# Editing a minibinder against a PIN domain-containing protein

The target is a PIN domain-containing protein.

Target sequence: MRILLDTHILLWTLADSPRLSTRARRLIEDASEVHVSAASFWEMAIKIGLGKLNVGLDTVRDGCRESGFIELPIAVEHTLAIRDLGNHHRDPFDRILVATAMTEPMRLLTADPQVAGYSELAVLV

Starting binder: GEEEQARVMALAIKILVKQGGIDFDPIYMMMLLQFVFIFPQNEEVKSLLKELIKEAKDEKSKKIYELMLKYGESGGDEEIYKEIMELIKS

Computed backbone of the complex, before any changes:
């Protein structure tokens, strides 16, 4: 299974956080490919600038590479697919990630039940 | 390349802003600011900011967009950046 991590799942994975569910750990371990979108790095950079997140972006990138995660650029197709999503109260980065999962396609791992409800490709973990 | 990613990011911002409205939102403001920082002379960025200034429903958002235009035209003036950040965080 090819999977895309949402930003929280990525950070919890790299930190070996107890917040990462057993289901998420198993899916990541068993996946044929684990992808991390540039949108997650964009989100992290913004939250660091707002004082809402305290991580080193180079450390996160190094952790991704050490874990064998695949860095996925944002493509035109990802952005155009945002138009097909409902106009709900959603974080803009969640919307980019769902659109990315729909167009690749990939399974999107998320801890947010509302994100999981928008697409059959989203997996609540 | 870098120019391709700028076009993709500009497209994403245009779609998201159009769908989410133009009301003040610190996350959207930071997305725009970071884009202006990376691509200060990009014509698509300038066009988007001019549209946002025209359509802004509140004075705070309008001022932030105007400062972002100045920031880009200045080539990244640090004092303009600080002023933008004060408004976003206030």
């Amino acid at each position: 299974m090819r999977i895309l991590l949402d930003t929280h799942i990525l950070l919890w994975t790299l930190a070996d956080s107890p917040r990462l569910s057993t289901r998420a750990r198993r899916l990541i371990e068993d996946a044929s490919e684990v992808h991390v979108s540039a949108a997650s790095f964009w989100e992290m950079a913004i939250k660091i600038g707002l004082g809402k997140l305290n991580v080193g972006l180079d450390t996160v990138r190094d952790g991704c590479r050490e874990s064998g995660f695949i860095e996925l650029p944002i493509a035109v197709e990802h952005t155009l697919a945002i138009r097909d999503l409902g106009n709900h109260h959603r974080d803009p980065f969640d919307r980019i990630l769902v659109a990315t999962a729909m167009t690749e396609p990939m399974r999107l791992l998320t801890a947010d039940p509302q994100v999981a409800g928008y697409s059959e490709l989203a997996v609540l973990v | 390349g870098e120019e391709e990613q700028a076009r993709v990011m500009a497209l994403a911002i245009k779609i998201l802003v159009k769908q989410g409205g133009i009301d003040f939102d610190p996350i959207y403001m930071m997305m725009l600011l970071q884009f202006v920082f990376i691509f200060p002379q990009n014509e698509e960025v300038k066009s988007l900011l001019k549209e946002l200034i025209k359509e802004a429903k509140d004075e705070k958002s309008k001022k932030i967009y105007e400062l972002m235009l100045k920031y880009g035209e200045s080539g990244g003036d640090e004092e303009i950046y600080k002023e933008i950040m004060e408004l976003i965080k206030s």

All structures and binding outcomes here come from computer predictions rather than measurements.

## Binder helices 1 and 2 near the target's Ile74 and Trp42

Problem. Val8, in binder helix 1, rests against the target's Ile74, Ala75 and Val76. Is the Val8Pro mutant predicted to bind better than the starting design?

Solution. No, they are on par, so the start remains the running best. Proline, also compact and nonpolar, keeps the same neighbours. Elsewhere, binder Gln34 loses its hydrogen bond to target Trp42.

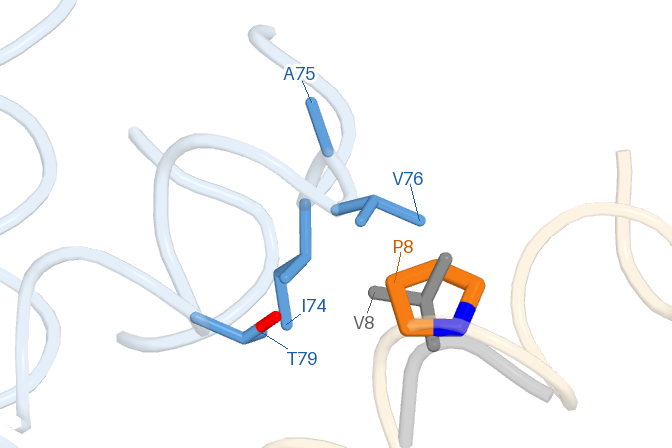
Val8Pro beside target Ile74, Ala75, Val76 and Thr79, with the old side chain gray, the new one orange and target residues blue. Dashes in these pictures mark polar contacts in a single prediction; only those that persist from model to model count as bonds in the text.

Problem. In binder helix 2, Ile27 touches target Pro92 and Phe93, and Gln34 hydrogen-bonds to target Trp42. Is Ile27Trp with Gln34Tyr a predicted gain, a loss or neutral?

Solution. A loss. Trp27 adds target Ile46 and Lys47, and Tyr34 meets target Trp42, Ala45 and Ile46. However, binder Gln5 loses its hydrogen bond to target Ile74's backbone, and Val8 leaves target Val76. The two rings may unseat helix 1 in this setting.

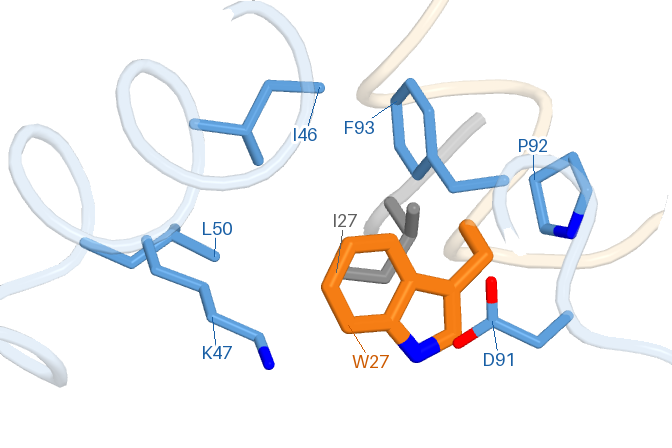
Ile27Trp among target Ile46, Lys47, Pro92 and Phe93.

Problem. Binder Ile13, in helix 1, lies against target Trp42. Does Ile13Lys weaken or strengthen predicted binding?

Solution. It weakens it greatly, leaving no reliable model of the complex. Burying a charge where a hydrocarbon covered the tryptophan is probably costly.

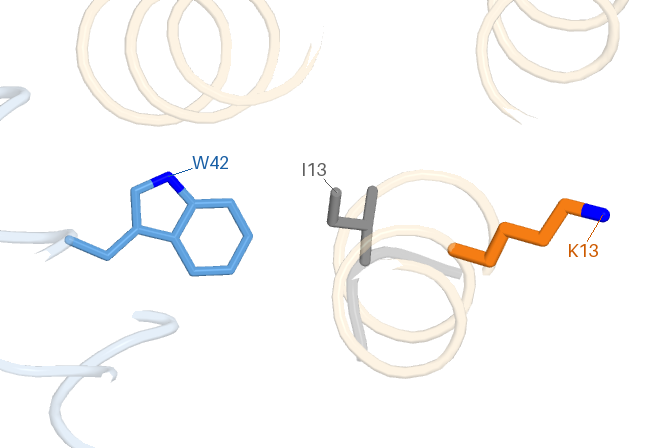
Ile13Lys beside target Trp42.

Problem. Binder Gln19, in helix 1, hydrogen-bonds to target Arg95, and Gln34 to target Trp42. Is Gln19Glu with Gln34Tyr neutral for predicted binding?

Solution. No, it is very detrimental, and the binder cannot be placed with confidence. Glutamate might pair with arginine, but it lacks glutamine's hydrogen-bond donor. Neither edit can be blamed alone.

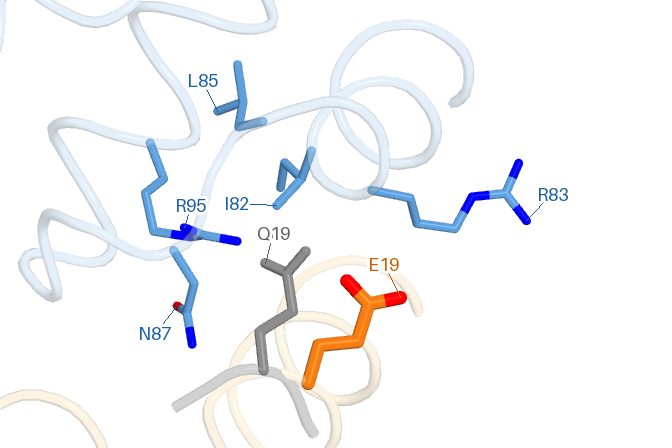
Gln19Glu near target Ile82, Asn87 and Arg95.

Problem. Binder Val8 touches target Ile74, Ala75 and Val76, while Gln34 bonds to target Trp42. A colleague expects Val8Pro with Gln34Tyr to bind more poorly than the running best. Does the model agree?

Solution. No, predicted binding is stronger, and both edits carry forward. Pro8 keeps its neighbours, and Tyr34 lies against target Trp42 and Ala45. Binder Met31 gains a backbone hydrogen bond to Trp42, though Ile27 leaves target Phe93. Since Pro8 alone is neutral, tyrosine appears to help alongside it, perhaps by covering more nonpolar surface.

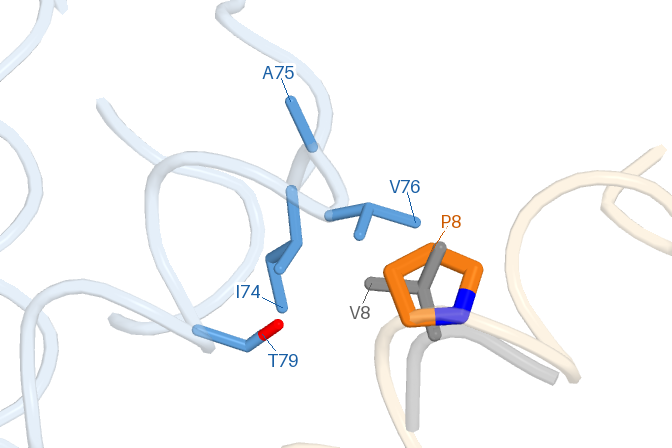
Val8Pro next to target Ile74, Ala75, Val76 and Thr79.

Problem. Binder Phe35, in helix 2, has no consistent contact with the target. Is Phe35His predicted to improve on the running best?

Solution. No, it is far poorer, with no dependable bound arrangement. Contacts do not explain this, though a polar ring may disturb the binder's own packing.

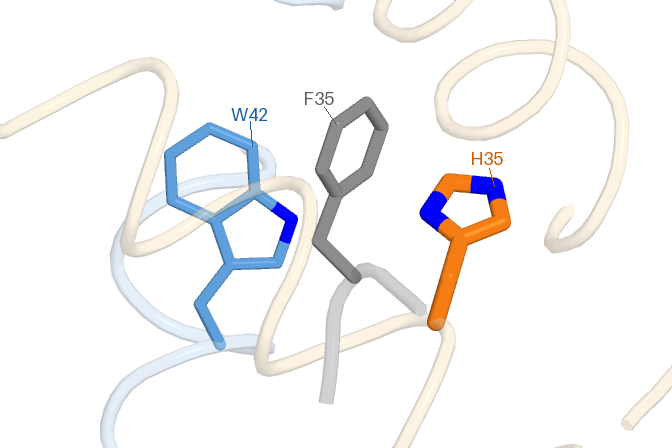
Phe35His near target Trp42.

## Helix 1 beside the target's Thr79

Problem. Binder Leu11 touches target Thr79 and Leu80. Should Leu11Thr be labelled a predicted gain, a loss or neutral?

Solution. A large loss. Threonine reaches Thr79 but not Leu80, suggesting that this site needs a longer hydrophobic side chain.

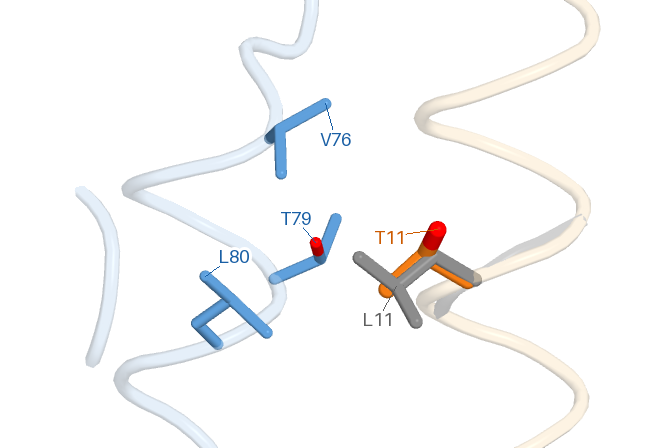
Leu11Thr near target Val76, Thr79 and Leu80.

Problem. Binder Ala12 sits against target Thr79. Does Ala12Ser strengthen or weaken modelled binding?

Solution. It weakens it sharply. Serine only grazes target Ile74, Thr79, Ile82 and Ile96. Its hydroxyl probably lacks a good partner in this largely nonpolar pocket.

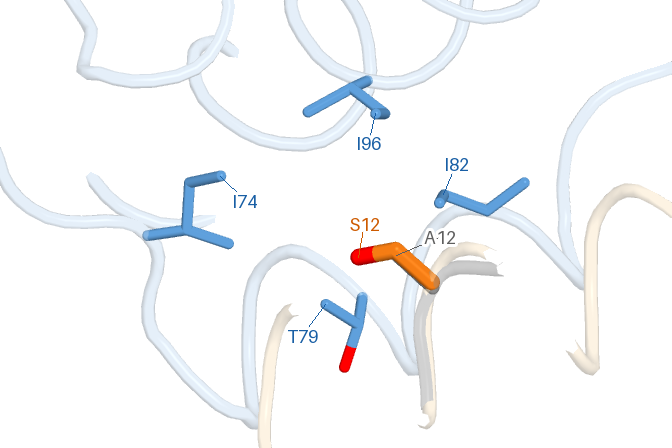
Ala12Ser among target Ile74, Thr79, Ile82 and Ile96.

## The patches around the target's Pro92 and Val76

Problem. Binder Tyr28, in helix 2, leans on target Pro92. Is Tyr28Trp predicted to be neutral?

Solution. No, it is detrimental. Tryptophan still touches only Pro92, so the contacts offer no explanation. The larger ring may simply fit less well.

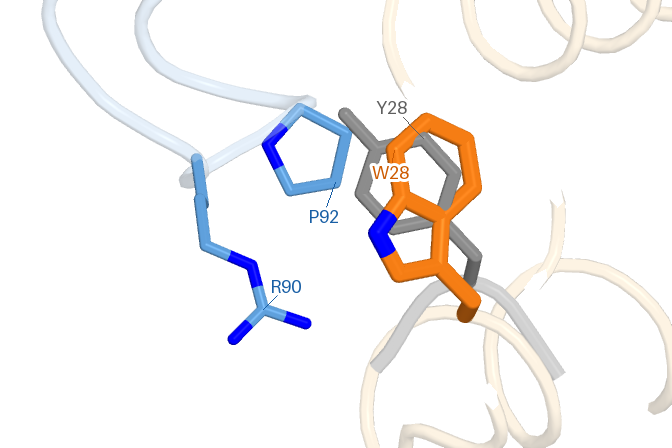
Tyr28Trp beside target Arg90 and Pro92.

Problem. Binder Pro8 covers target Ile74, Ala75 and Val76, and Leu11 meets target Thr79 and Leu80. Is a colleague right to expect poorer binding from Pro8Arg with Leu11Glu?

Solution. Yes, the prediction is far worse and yields no trustworthy complex. Two charges probably suit this hydrophobic strip badly, although their separate effects are unknown.

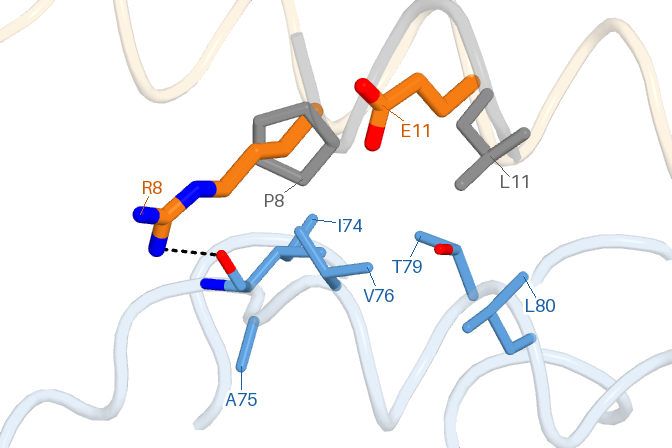
Pro8Arg and Leu11Glu along target Ile74, Ala75, Val76, Thr79 and Leu80.

Problem. Binder Ile27 touches target Pro92. Binder Met31 touches target Trp42, Ile46, Pro92 and Phe93, and its backbone bonds to Trp42. Is Ile27Asn with Met31Ala predicted to beat the running best?

Solution. No, it is much poorer. Asn27 merely brushes Ile46, while Ala31 keeps Trp42, Phe93 and the hydrogen bond but loses Ile46 and Pro92. Together the edits likely leave a hydrophobic hollow underfilled.

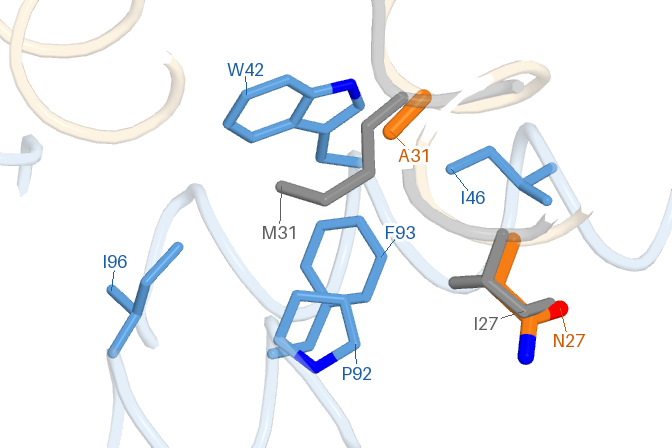
Ile27Asn and Met31Ala near target Trp42, Ile46, Pro92 and Phe93.

Problem. Binder Ile27 contacts only target Pro92 in the running best. Is Ile27Trp a predicted gain, a loss or neutral here?

Solution. A gain, and it carries forward. Trp27 spans target Ile46, Lys47, Pro92 and Phe93, probably filling the hollow better. Binder Tyr34 gains Ile46 as Met31 loses it. This mutant differs from the earlier, poorer Trp27 and Tyr34 mutant only in having Pro8, so the rings' benefit appears to depend on that proline.

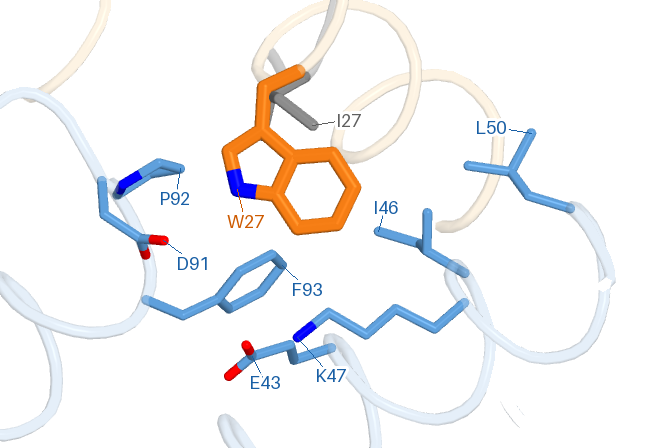
Ile27Trp surrounded by target Ile46, Lys47, Pro92 and Phe93.

## Helix 3 and the faces of helices 1 and 2

Problem. Binder Glu55, in helix 3, makes no regular contact with the target. Does Glu55Asp weaken or strengthen predicted binding?

Solution. Neither, so the running best stands. Aspartate keeps the charge and likewise stays clear of the target, which probably explains the tie.

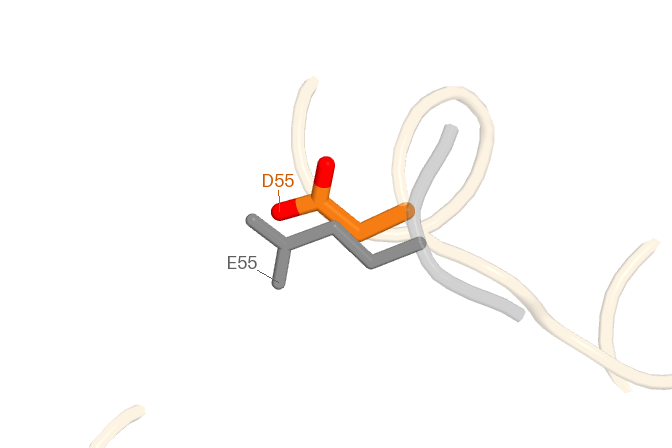
Glu55Asp, with no target residue near enough to draw.

Problem. In helix 1, binder Ala12 meets target Thr79, and Leu16 meets target Ile82, Pro92, Arg95 and Ile96. Is Ala12Gly with Leu16Ile neutral in the model?

Solution. No, it is strongly detrimental. Gly12 hardly reaches Thr79 and Ile82, Ile16 misses Arg95, and binder Gln19 stops resting on Ile82. Glycine's flexibility and missing methyl, isoleucine's different branching, or both may loosen the fit.

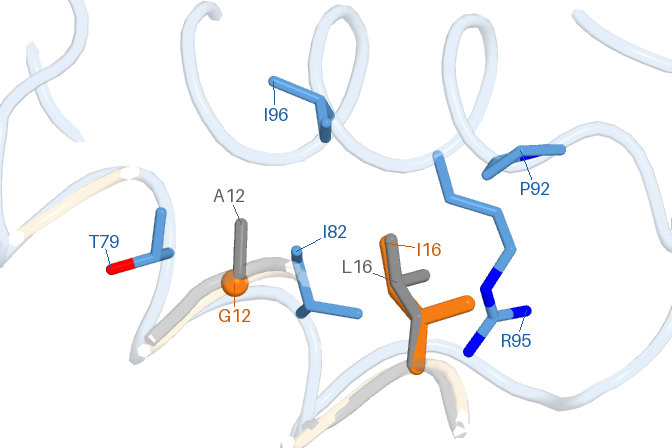
Ala12Gly and Leu16Ile near target Thr79, Ile82, Pro92, Arg95 and Ile96.

Problem. Binder Phe35, in helix 2, now just skims target Trp42. A colleague thinks Phe35Val will bind more poorly than the running best. Does the prediction concur?

Solution. No, it is predicted to bind more strongly and becomes the running best. Val35 settles against Trp42, and binder Met31 regains target Ile46. Binder Tyr34 loses Ile46, and binder Asp25 loses a salt bridge to target Arg90. Unlike histidine, valine is both small and nonpolar, which may let the helix sit more snugly.

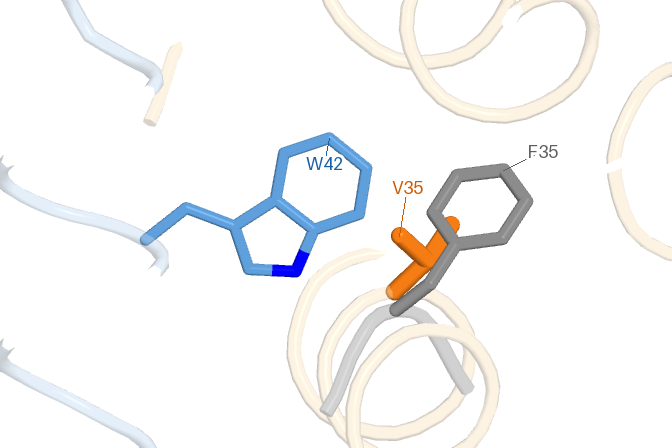
Phe35Val beside target Trp42.

Problem. Binder Met9, in helix 1, rests on target Trp42. Is the Met9Tyr mutant predicted to be the better binder?

Solution. No, it is poorer. Tyr9 keeps Trp42 and adds target Ile74, and binder Arg7 reaches target Val76. However, binder Gln5 loses target Pro73 and Ile74, including the hydrogen bond to the Ile74 backbone. The rigid ring probably crowds it out.

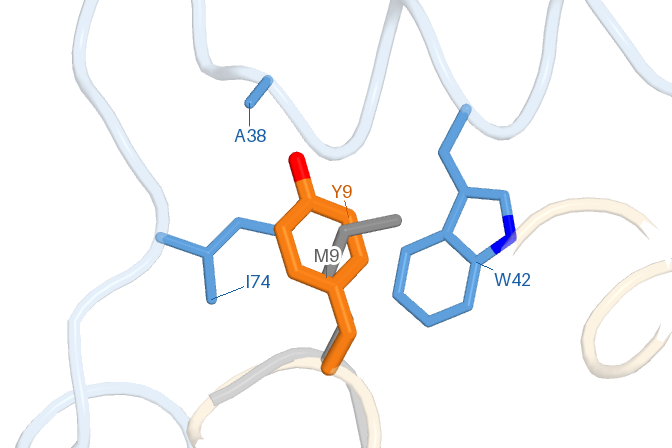
Met9Tyr near target Ala38, Trp42 and Ile74.

## What this target wants

The overall best carries Val8Pro, Ile27Trp, Gln34Tyr and Phe35Val. It is predicted to bind far better than the start, with a confidently modelled interface.

Final binder: GEEEQARPMALAIKILVKQGGIDFDPWYMMMLLYVVFIFPQNEEVKSLLKELIKEAKDEKSKKIYELMLKYGESGGDEEIYKEIMELIKS

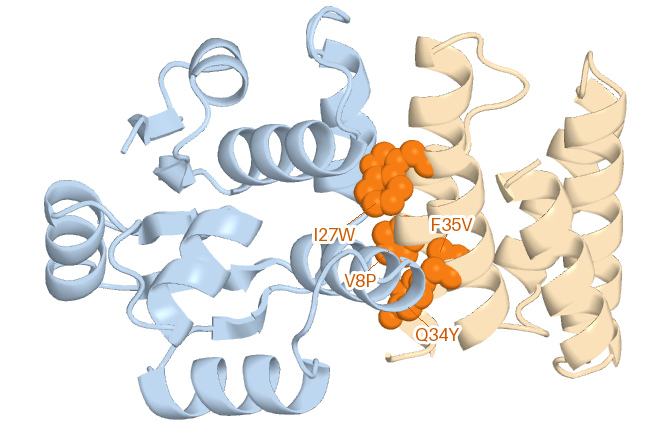
The whole final complex, with the target pale blue, the binder pale orange and side chains that differ from the start as orange spheres.

The predictions favor a mostly hydrophobic face built from two binder helices. On helix 1, they favor Pro8 against target Ile74 to Val76, Leu11 and a small, nonpolar Ala12 at target Thr79, and Met9 and Ile13 on target Trp42. Binder Ile15 and Leu16 cover the region around target Ile82. At either end, binder Gln5 and Gln19 hydrogen-bond to the target's Ile74 backbone and Arg95, respectively.

On helix 2, the predictions favor Trp27 and Met31 between target Ile46 and Phe93, Tyr28 on target Pro92, and Tyr34 with a small hydrophobic Val35 at target Trp42. The Trp27 and Tyr34 pair is favored only with Pro8 present.

They disfavor charged or polar replacements within this face, shrinking its central side chains, and larger rings at binder positions 9 and 28. Added contacts are also worth avoiding when they come at the cost of binder Gln5's hold on the target backbone.